Client: The target is a PDZ domain-containing protein from Lophotrochozoa.

Target sequence: MLKPAKQPPKSPSPTKNKREPRHWNERVHECILSAGPEGLFPMVIKGGAENGQFCYIGEIKQDQMNYHSGKLHHDEILLEIQGQKVSGFTLRDLLEWLKHVSKNSAPVMFKTIKAGE

Starting binder sequence: MSENYSEEEIKRRLERLLADALMIFQDAIEGRKVKKGEDSPEKRLGDILTKAKFLLEKLENTGKEELKELIKIRKKAIKNIEKFYEFVKENYPN

Co-folded model of the target and the binder:
């Protein structure tokens, strides 16, 4: 079994005085997956800093995903990919980063947050 | 702003401010401590919003029809950043 990450409880609310933001309903989780044979993840990424938005996941072809641990879902916000914080990325920069980390078919860690779940 | 930045420069600076704001917000919600001498996330986001609104006003003042869609998008973007700013103010993350 892959290390599913440390204890999730080490991630109290990012705010020191509160466990989670009231407006975000934060549910941070991690997912580990590999790119497909062509080096692409079969999902659409939307948003981006140029729109004042975090990058988030649109359509996913779930049957084409090579998951090792966890699962990605539609509308999840991308916070970190393979150790790189991506919340301030433009969509263009995020897609370039994904291309970079997918080169070796190595497992890639995604940290996301569910909106409204 | 009295500096005569080109329209392209204003667009790029506005985009950078939006990206910076999102990064500051992520650091704050993940509990990153403010180093000695650094401004708080609240102050940094407030400053970014002030600058972004000023740059957006410059674009609006051109009156150019071709900027209408961009201005609409950037207004929404700034409004999103304002929500993040209000959250940071309420919770005072360091």
């Amino acid at each position: 079994m892959l290390k599913p990450a440390k204890q999730p409880p080490k991630s109290p609310s990012p705010t020191k005085n509160k466990r989670e933001p009231r407006h975000w309903n934060e549910r941070v989780h991690e997912c580990i997956l590999s790119a497909g044979p062509e080096g692409l993840f079969p999902m659409v990424i939307k948003g981006g800093a140029e729109n004042g938005q975090f990058c988030y996941i649109g359509e996913i072809k779930q049957d084409q995903m090579n998951y090792h641990s966890g699962k990605l879902h539609h509308d999840e916000i991308l916070l970190e990919i393979q150790g790189q914080k991506v919340s301030g990325f433009t969509l263009r920069d995020l897609l370039e980063w994904l291309k970079h980390v997918s080169k070796n078919s190595a497992p890639v860690m995604f940290k996301t947050i569910k909106a409204g779940e | 702003m009295s500096e005569n930045y080109s329209e392209e420069e204003i667009k790029r600076r506005l985009e950078r401010l939006l990206a910076d704001a999102l990064m500051i917000f992520q650091d704050a919600i993940e509990g990153r401590k403010v180093k000695k001498g650094e401004d708080s996330p609240e102050k940094r986001l407030g400053d970014i919003l002030t600058k972004a609104k000023f740059l957006l006003e410059k674009l609006e003042n051109t009156g150019k029809e071709e900027l209408k869609e961009l201005i609409k998008i950037r207004k929404k973007a700034i409004k999103n950043i304002e929500k993040f700013y209000e959250f940071v103010k309420e919770n005072y993350p360091n």

Consultant: Every structure and outcome here comes from prediction, with no measured affinity behind it.

Client: What does p.Leu18Glu do in the binder's first helix?

Consultant: It is predicted to impair binding severely, so the starting design remains the template. Binder Leu18 only grazes target Ala49, Glu50 and Gly52, yet with glutamate there the binder cannot be placed reliably. A likely reason is that an acid near target Glu50 brings charge repulsion, though losing the leucine could also disturb the binder's own packing.

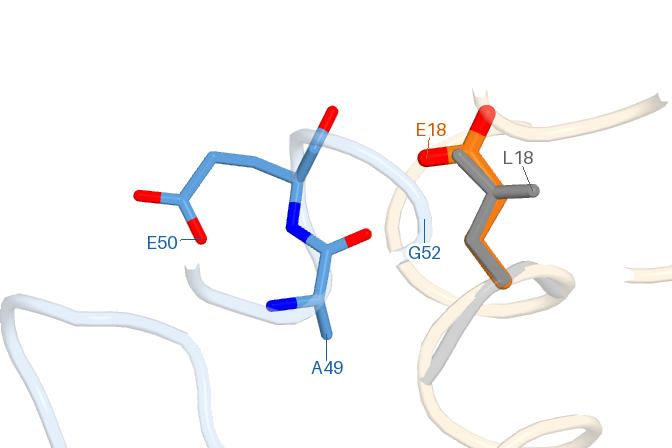
The p.Leu18Glu variant is overlaid on the template pose, with the old side chain gray, the new one orange, and target Ala49, Glu50 and Gly52 blue. Only one of the repeated predictions is pictured each time, with dashes for its possible hydrogen bonds; the discussion ignores those that don't recur across predictions.

Client: How about p.Arg32Ser, in a binder loop?

Consultant: The predicted effect is neutral, and the template stays. Binder Arg32 has no consistent partner on the target, and serine only brushes target Lys85. The long, positively charged side chain appears to be dispensable here.

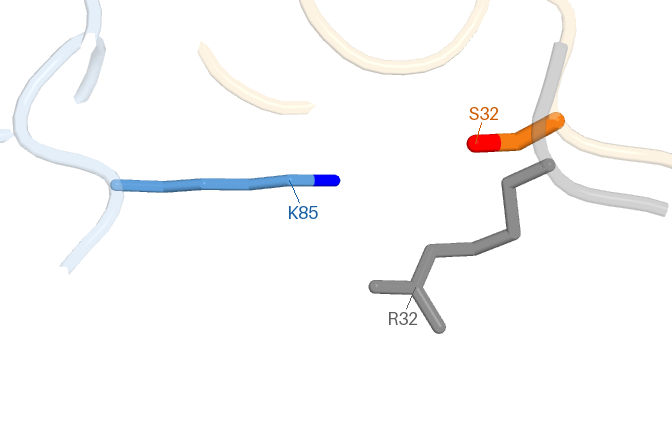
Binder mutation p.Arg32Ser is shown with target Lys85.

Client: And p.Asn80Asp, in the third helix?

Consultant: The calculation disfavors it, so it is dropped. Binder Asn80 hydrogen-bonds to the backbone of target Gly52, whereas the aspartate variant has no dependable binding arrangement. The two side chains are similar in shape, but aspartate is charged and lacks the amide's hydrogen-bond donor, which probably makes it a poor partner for this stretch of backbone.

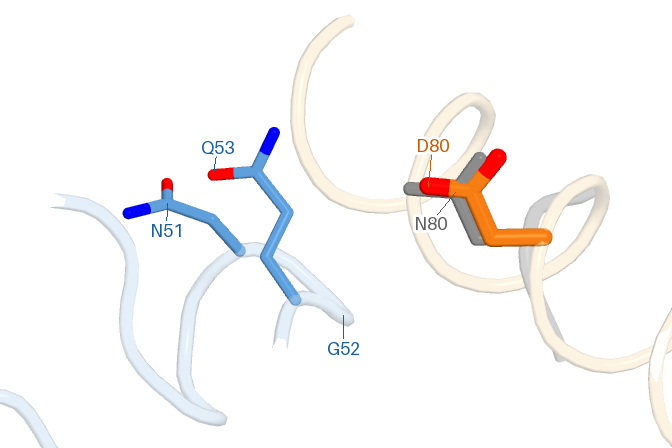
The p.Asn80Asp variant is overlaid on the template pose beside target Asn51, Gly52 and Gln53.

Client: What about p.Gln26Leu in the first helix, together with p.Asn94Gln at the C-terminus?

Consultant: Predicted binding is about the same, and neither mutation is kept. Binder Gln26 hydrogen-bonds to the backbones of target Leu79 and Ser87 and to the Ser87 side chain, while resting against Lys85 and Ser87. In a shifted pose, leucine lies against target Trp24, Phe54, Leu79 and Ser87, so nonpolar contact may compensate for the lost hydrogen bonds. Binder position 94 has no lasting contact with either side chain.

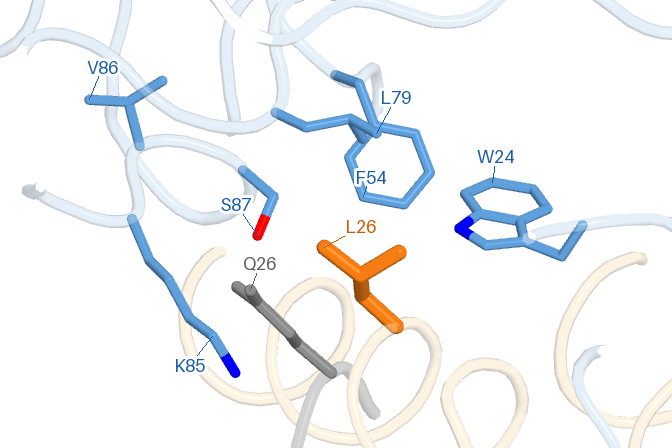
Binder mutation p.Gln26Leu appears among target Trp24, Phe54, Leu79, Lys85, Val86 and Ser87.

Client: How does p.Arg74Lys fare in the third helix?

Consultant: It is predicted to improve binding, and this variant becomes the template. Both arginine and lysine are positively charged, and both hydrogen-bond to the backbone of target Glu50. Elsewhere, binder Ala19 gains contact with target Gly88, while binder Ile73 loses contact with target Asn51. The smaller lysine may let the helices settle a little differently, but the contacts do not establish the cause.

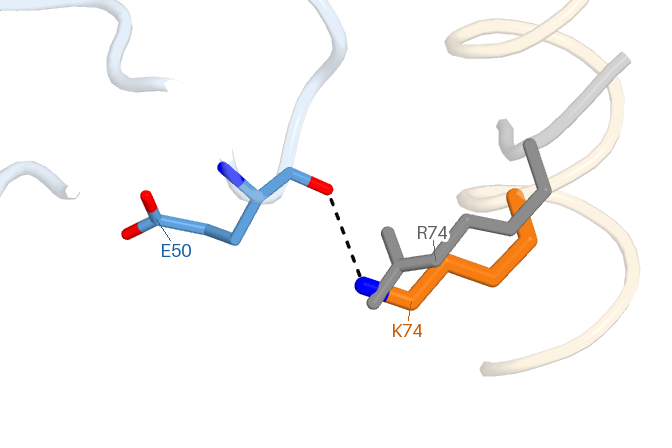
Binder mutation p.Arg74Lys is shown next to target Glu50.

Client: What happens with p.Ala28Val in the first helix plus p.Lys76Gln in the third?

Consultant: The pair is favored by the calculation, and both mutations join Lys74 in the binder template. Neither position touches the target consistently, before or after, so the contacts leave the gain unexplained. Valine adds nonpolar bulk and glutamine removes a positive charge. Either could act indirectly, and neither can be credited alone.

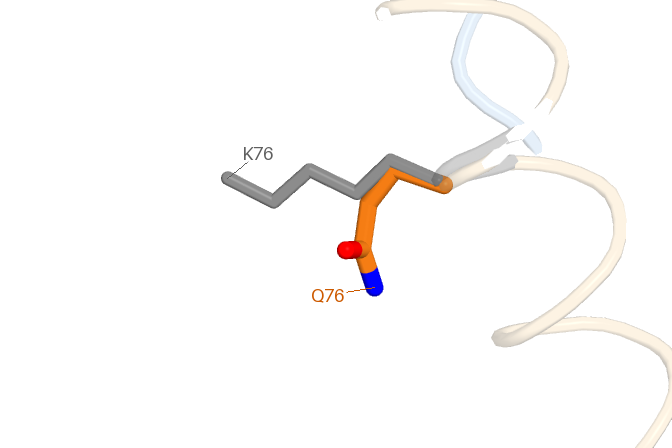
Binder mutation p.Lys76Gln is shown with the old binder overlaid on the new pose and no target residue near enough to draw.

Client: What is the effect of p.Asn91Tyr, at the end of the third helix?

Consultant: The predicted effect is negative, so the binder keeps Asn91. The asparagine has no regular target contact, while tyrosine skims target Arg19 and Pro21 as the pose shifts. Binder Gln26 gains a hydrogen bond to the backbone of target Ser87, and binder Glu30 forms a salt bridge with target Lys111 but also approaches the like charge of target Glu80. Meanwhile, binder Asn80 loses its hydrogen bond to the backbone of target Asn51, and binder Ile81 leaves target Gly52. Loosening the hold on that loop may outweigh the gains.

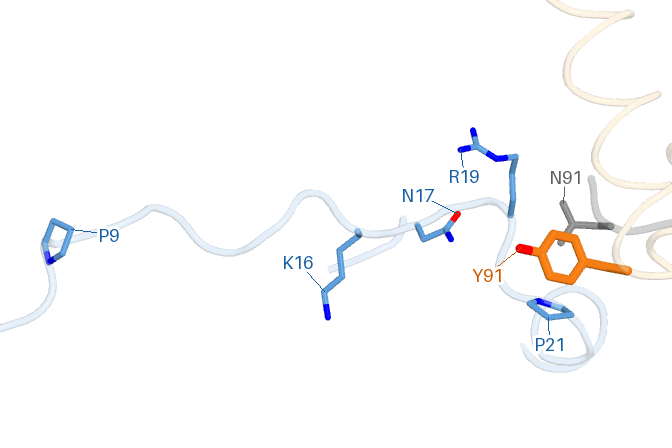
Binder mutation p.Asn91Tyr appears with target Pro9, Lys16, Asn17, Arg19 and Pro21.

Client: And p.Phe84Tyr, in the same helix?

Consultant: The calculation favors it, and it is carried into the template. Both rings rest against target Phe54, so the aromatic contact is preserved. The added hydroxyl might suit a partly exposed position, but no new hydrogen bond to the target appears that would account for the gain.

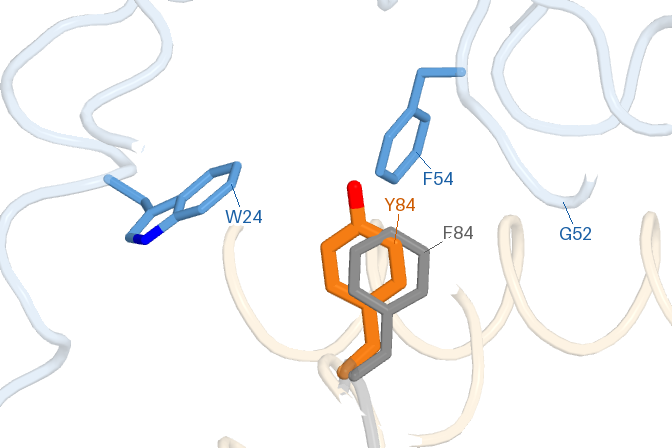
Binder mutation p.Phe84Tyr is shown with target Trp24, Gly52 and Phe54.

Client: What comes of p.Ile81Leu, about one helical turn earlier?

Consultant: It is strongly disfavored by the calculation, and the template keeps isoleucine. Either side chain contacts target Gly52. However, binder Asn80 loses its packing against that glycine and binder Tyr92 parts from target Pro21, while binder Gln26 gains contact with target Lys85. Since leucine and isoleucine differ in branching rather than size, the result suggests that exact shape matters here.

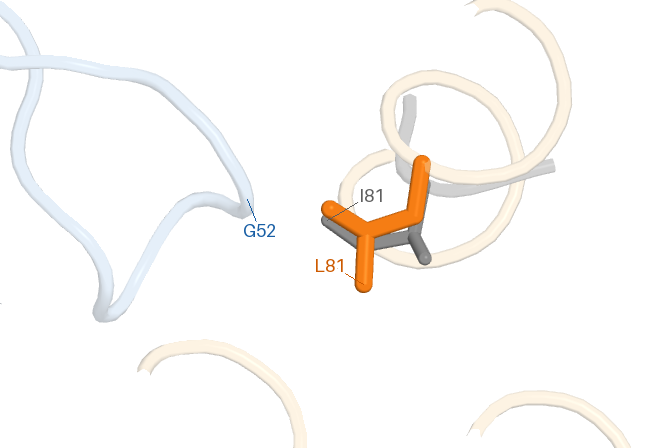
Binder mutation p.Ile81Leu is drawn beside target Gly52.

Client: How does p.Met23Lys, in the first helix, compare?

Consultant: Predicted binding is essentially unchanged, so methionine stays. Both residues lie against target Gly88. Lysine's hydrocarbon stem can probably stand in for methionine while its charged tip remains in water.

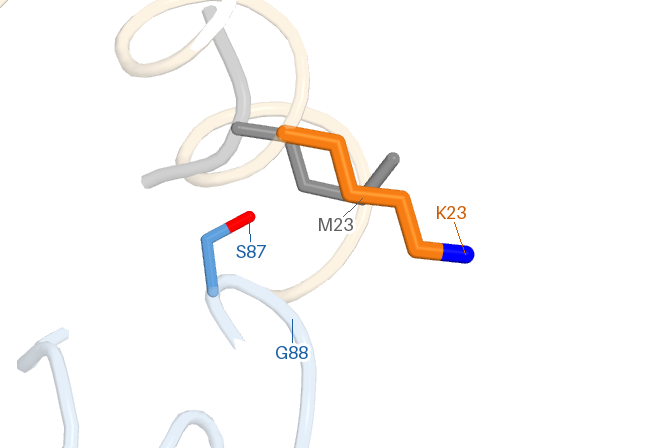
Binder mutation p.Met23Lys appears with target Ser87 and Gly88.

Client: What about p.Ala77Phe, in the third helix?

Consultant: The predicted effect is strongly negative, and the variant is set aside. Binder Ala77 sits against target Asn51, and with phenylalanine no convincing complex emerges. The helix probably passes so close to this target loop that a methyl group fits where a ring cannot.

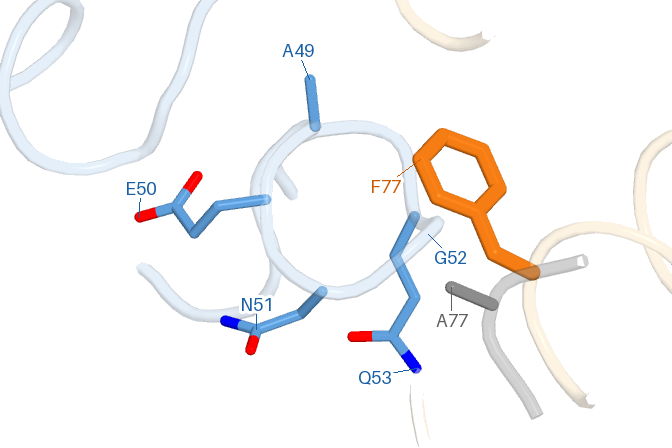
Binder mutation p.Ala77Phe is shown with target Ala49, Glu50, Asn51, Gly52 and Gln53.

Client: Suppose p.Met23Lys is combined with p.Phe87Ile, in the third helix?

Consultant: The calculation has no clear preference, and the template is unchanged. Binder Lys23 again preserves the contact with target Gly88. Binder position 87 trades target Trp24 for Pro21, binder Asn91 also meets that proline, and binder Tyr92 hydrogen-bonds to the backbones of target Pro21 and Arg22. These additions may offset the lost aromatic contact without bringing a net benefit.

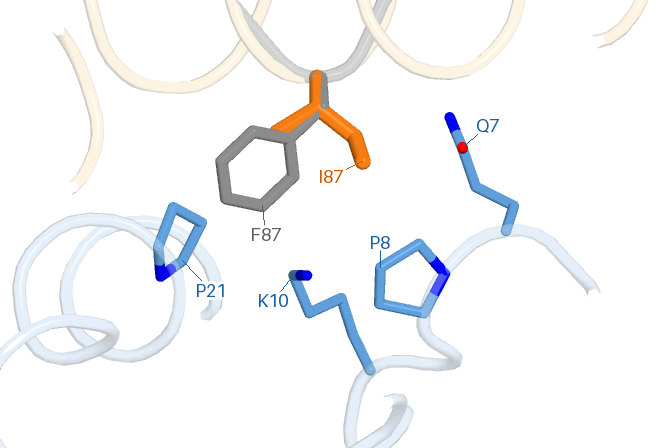
Binder mutation p.Phe87Ile is shown with target Gln7, Pro8, Lys10 and Pro21, the old binder overlaid on the new pose.

Client: And p.Phe87Ile with p.Phe54Tyr, in the binder's second helix?

Consultant: This pair is also neutral in the prediction and is not adopted. Binder position 54 has no persistent target contact with either ring. Binder Ile87 touches target Pro14 and Pro21 in place of Trp24, and binder Glu30 gains a salt bridge with target Lys111. Taken together, the two variants with isoleucine suggest that binder position 87 need not be aromatic.

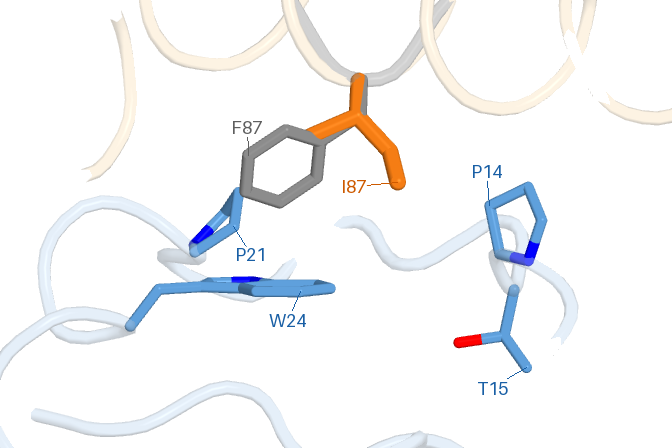
Binder mutation p.Phe87Ile appears with target Pro14, Thr15, Pro21 and Trp24, the old binder overlaid on the new pose.

Client: What does p.Ala77Leu do in the third helix?

Consultant: It is predicted to impair binding greatly, so alanine remains. The template's contact between binder Ala77 and target Asn51 gives way to an uncertain placement of the whole binder. Leucine is nonpolar and well suited to helices, so its sharing phenylalanine's fate points to size as the likely problem.

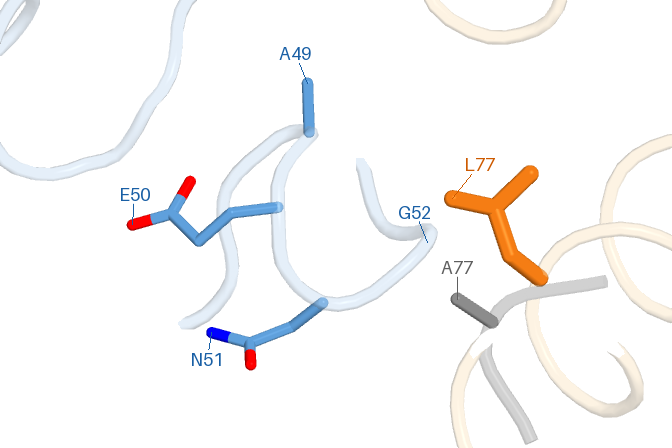
Binder mutation p.Ala77Leu is drawn with target Ala49, Glu50, Asn51 and Gly52.

Client: How about p.Glu90Gln, farther along that helix?

Consultant: It makes no appreciable difference to predicted binding and is not retained. Neither glutamate nor glutamine engages the target consistently, which fits with the charge at this position mattering little.

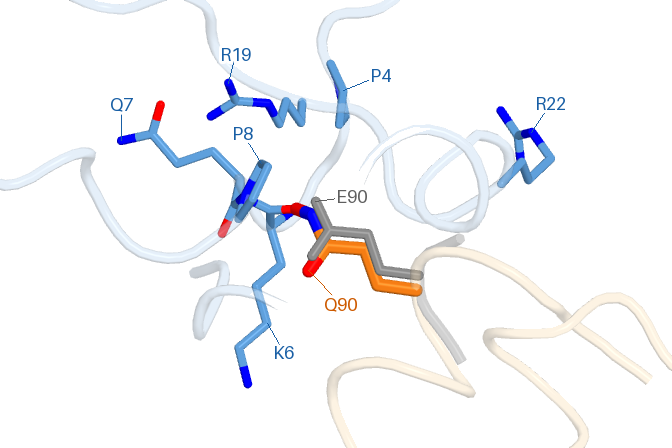
Binder mutation p.Glu90Gln is shown with target Pro4, Lys6, Gln7, Pro8, Arg19 and Arg22.

Client: What happens with p.Leu22Trp, in the first helix?

Consultant: The calculation disfavors it heavily, and the template keeps leucine. Binder Leu22 nestles among target Ala49, Gly52, Gln53 and Phe54, whereas the tryptophan variant cannot be positioned with confidence. Leucine seems to fill this space already, and the much larger indole would probably push the surfaces apart.

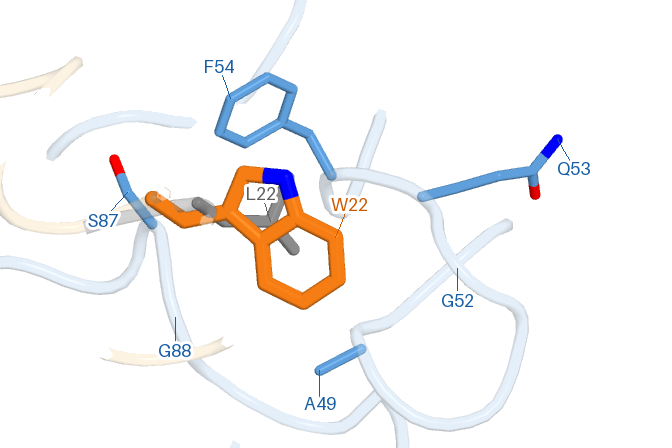
Binder mutation p.Leu22Trp appears among target Ala49, Gly52, Gln53, Phe54, Ser87 and Gly88.

Client: And p.Ile29Asp, also in the first helix?

Consultant: Its predicted effect is large and negative, so it is discarded. Binder Ile29 leans on target Trp24. Aspartate still touches that residue, hydrogen-bonds to its side chain and backbone, and forms a salt bridge with target Arg27, while its own backbone bonds to target His23 and Trp24. But the pose shifts: binder Gln26 exchanges packing against target Leu79 for Trp24, and binder Glu15 loses target Thr90. The new polar bonds may not repay the cost of stripping water from a charge and displacing the helix.

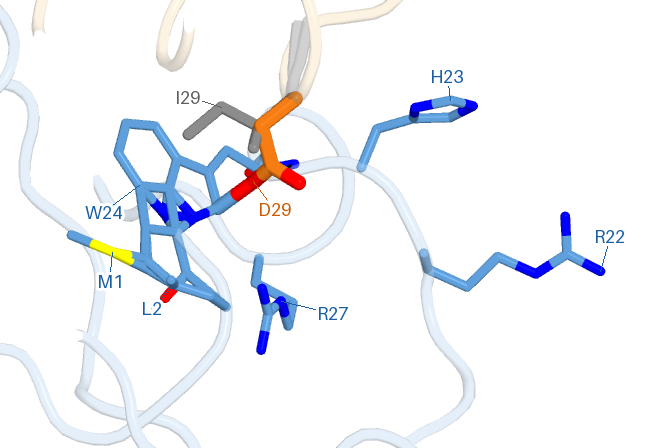
Binder mutation p.Ile29Asp is shown with target Arg22, His23, Trp24 and Arg27, the old binder overlaid on the new pose.

Client: Which design comes out best overall?

Consultant: It is the template carrying p.Ala28Val, p.Arg74Lys, p.Lys76Gln and p.Phe84Tyr. It is predicted to bind far better than the starting design, and its interface is modelled with confidence.

Its sequence is: MSENYSEEEIKRRLERLLADALMIFQDVIEGRKVKKGEDSPEKRLGDILTKAKFLLEKLENTGKEELKELIKIKKQAIKNIEKYYEFVKENYPN

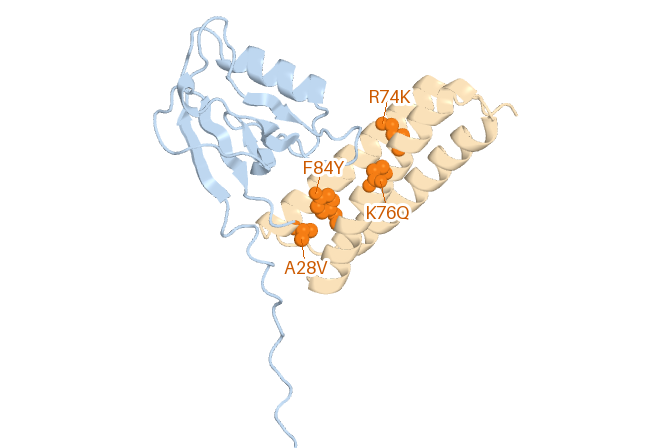
The whole final complex is shown with the target pale blue, the binder pale orange and the side chains that differ from the start as orange spheres.

Client: So what does this target want from a binder?

Consultant: The predictions favor two helices fitted closely against the target's loops. On the binder's first helix, they favor nonpolar side chains: Leu18 beside target Glu50, the medium-sized Leu22 against the target loop from Ala49 to Phe54, and Ile29 on target Trp24. Binder Phe25 also meets target Trp24 and Phe54, and binder Asp27 and Glu30 form salt bridges with target Lys85, although no variant tests those positions.

On the binder's third helix, the preference is for Lys74 and neutral Asn80 to hydrogen-bond to the target backbone at Glu50 and Asn51. Small Ala77, beta-branched Ile81 and aromatic Tyr84 complete that binder face, meeting target Asn51, Gly52 and Phe54 respectively. Binder Val28 and Gln76 are favored as a pair, while binder positions 23, 26, 32, 54, 87, 90 and 94 tolerate the replacements tried.

The predictions argue against acids at binder positions 18, 29 and 80, extra bulk at 22 and 77, leucine at 81 and tyrosine at 91. Preserving the close fit along the target's Ala49 to Phe54 loop appears to count for more than adding contacts at the edges of the interface.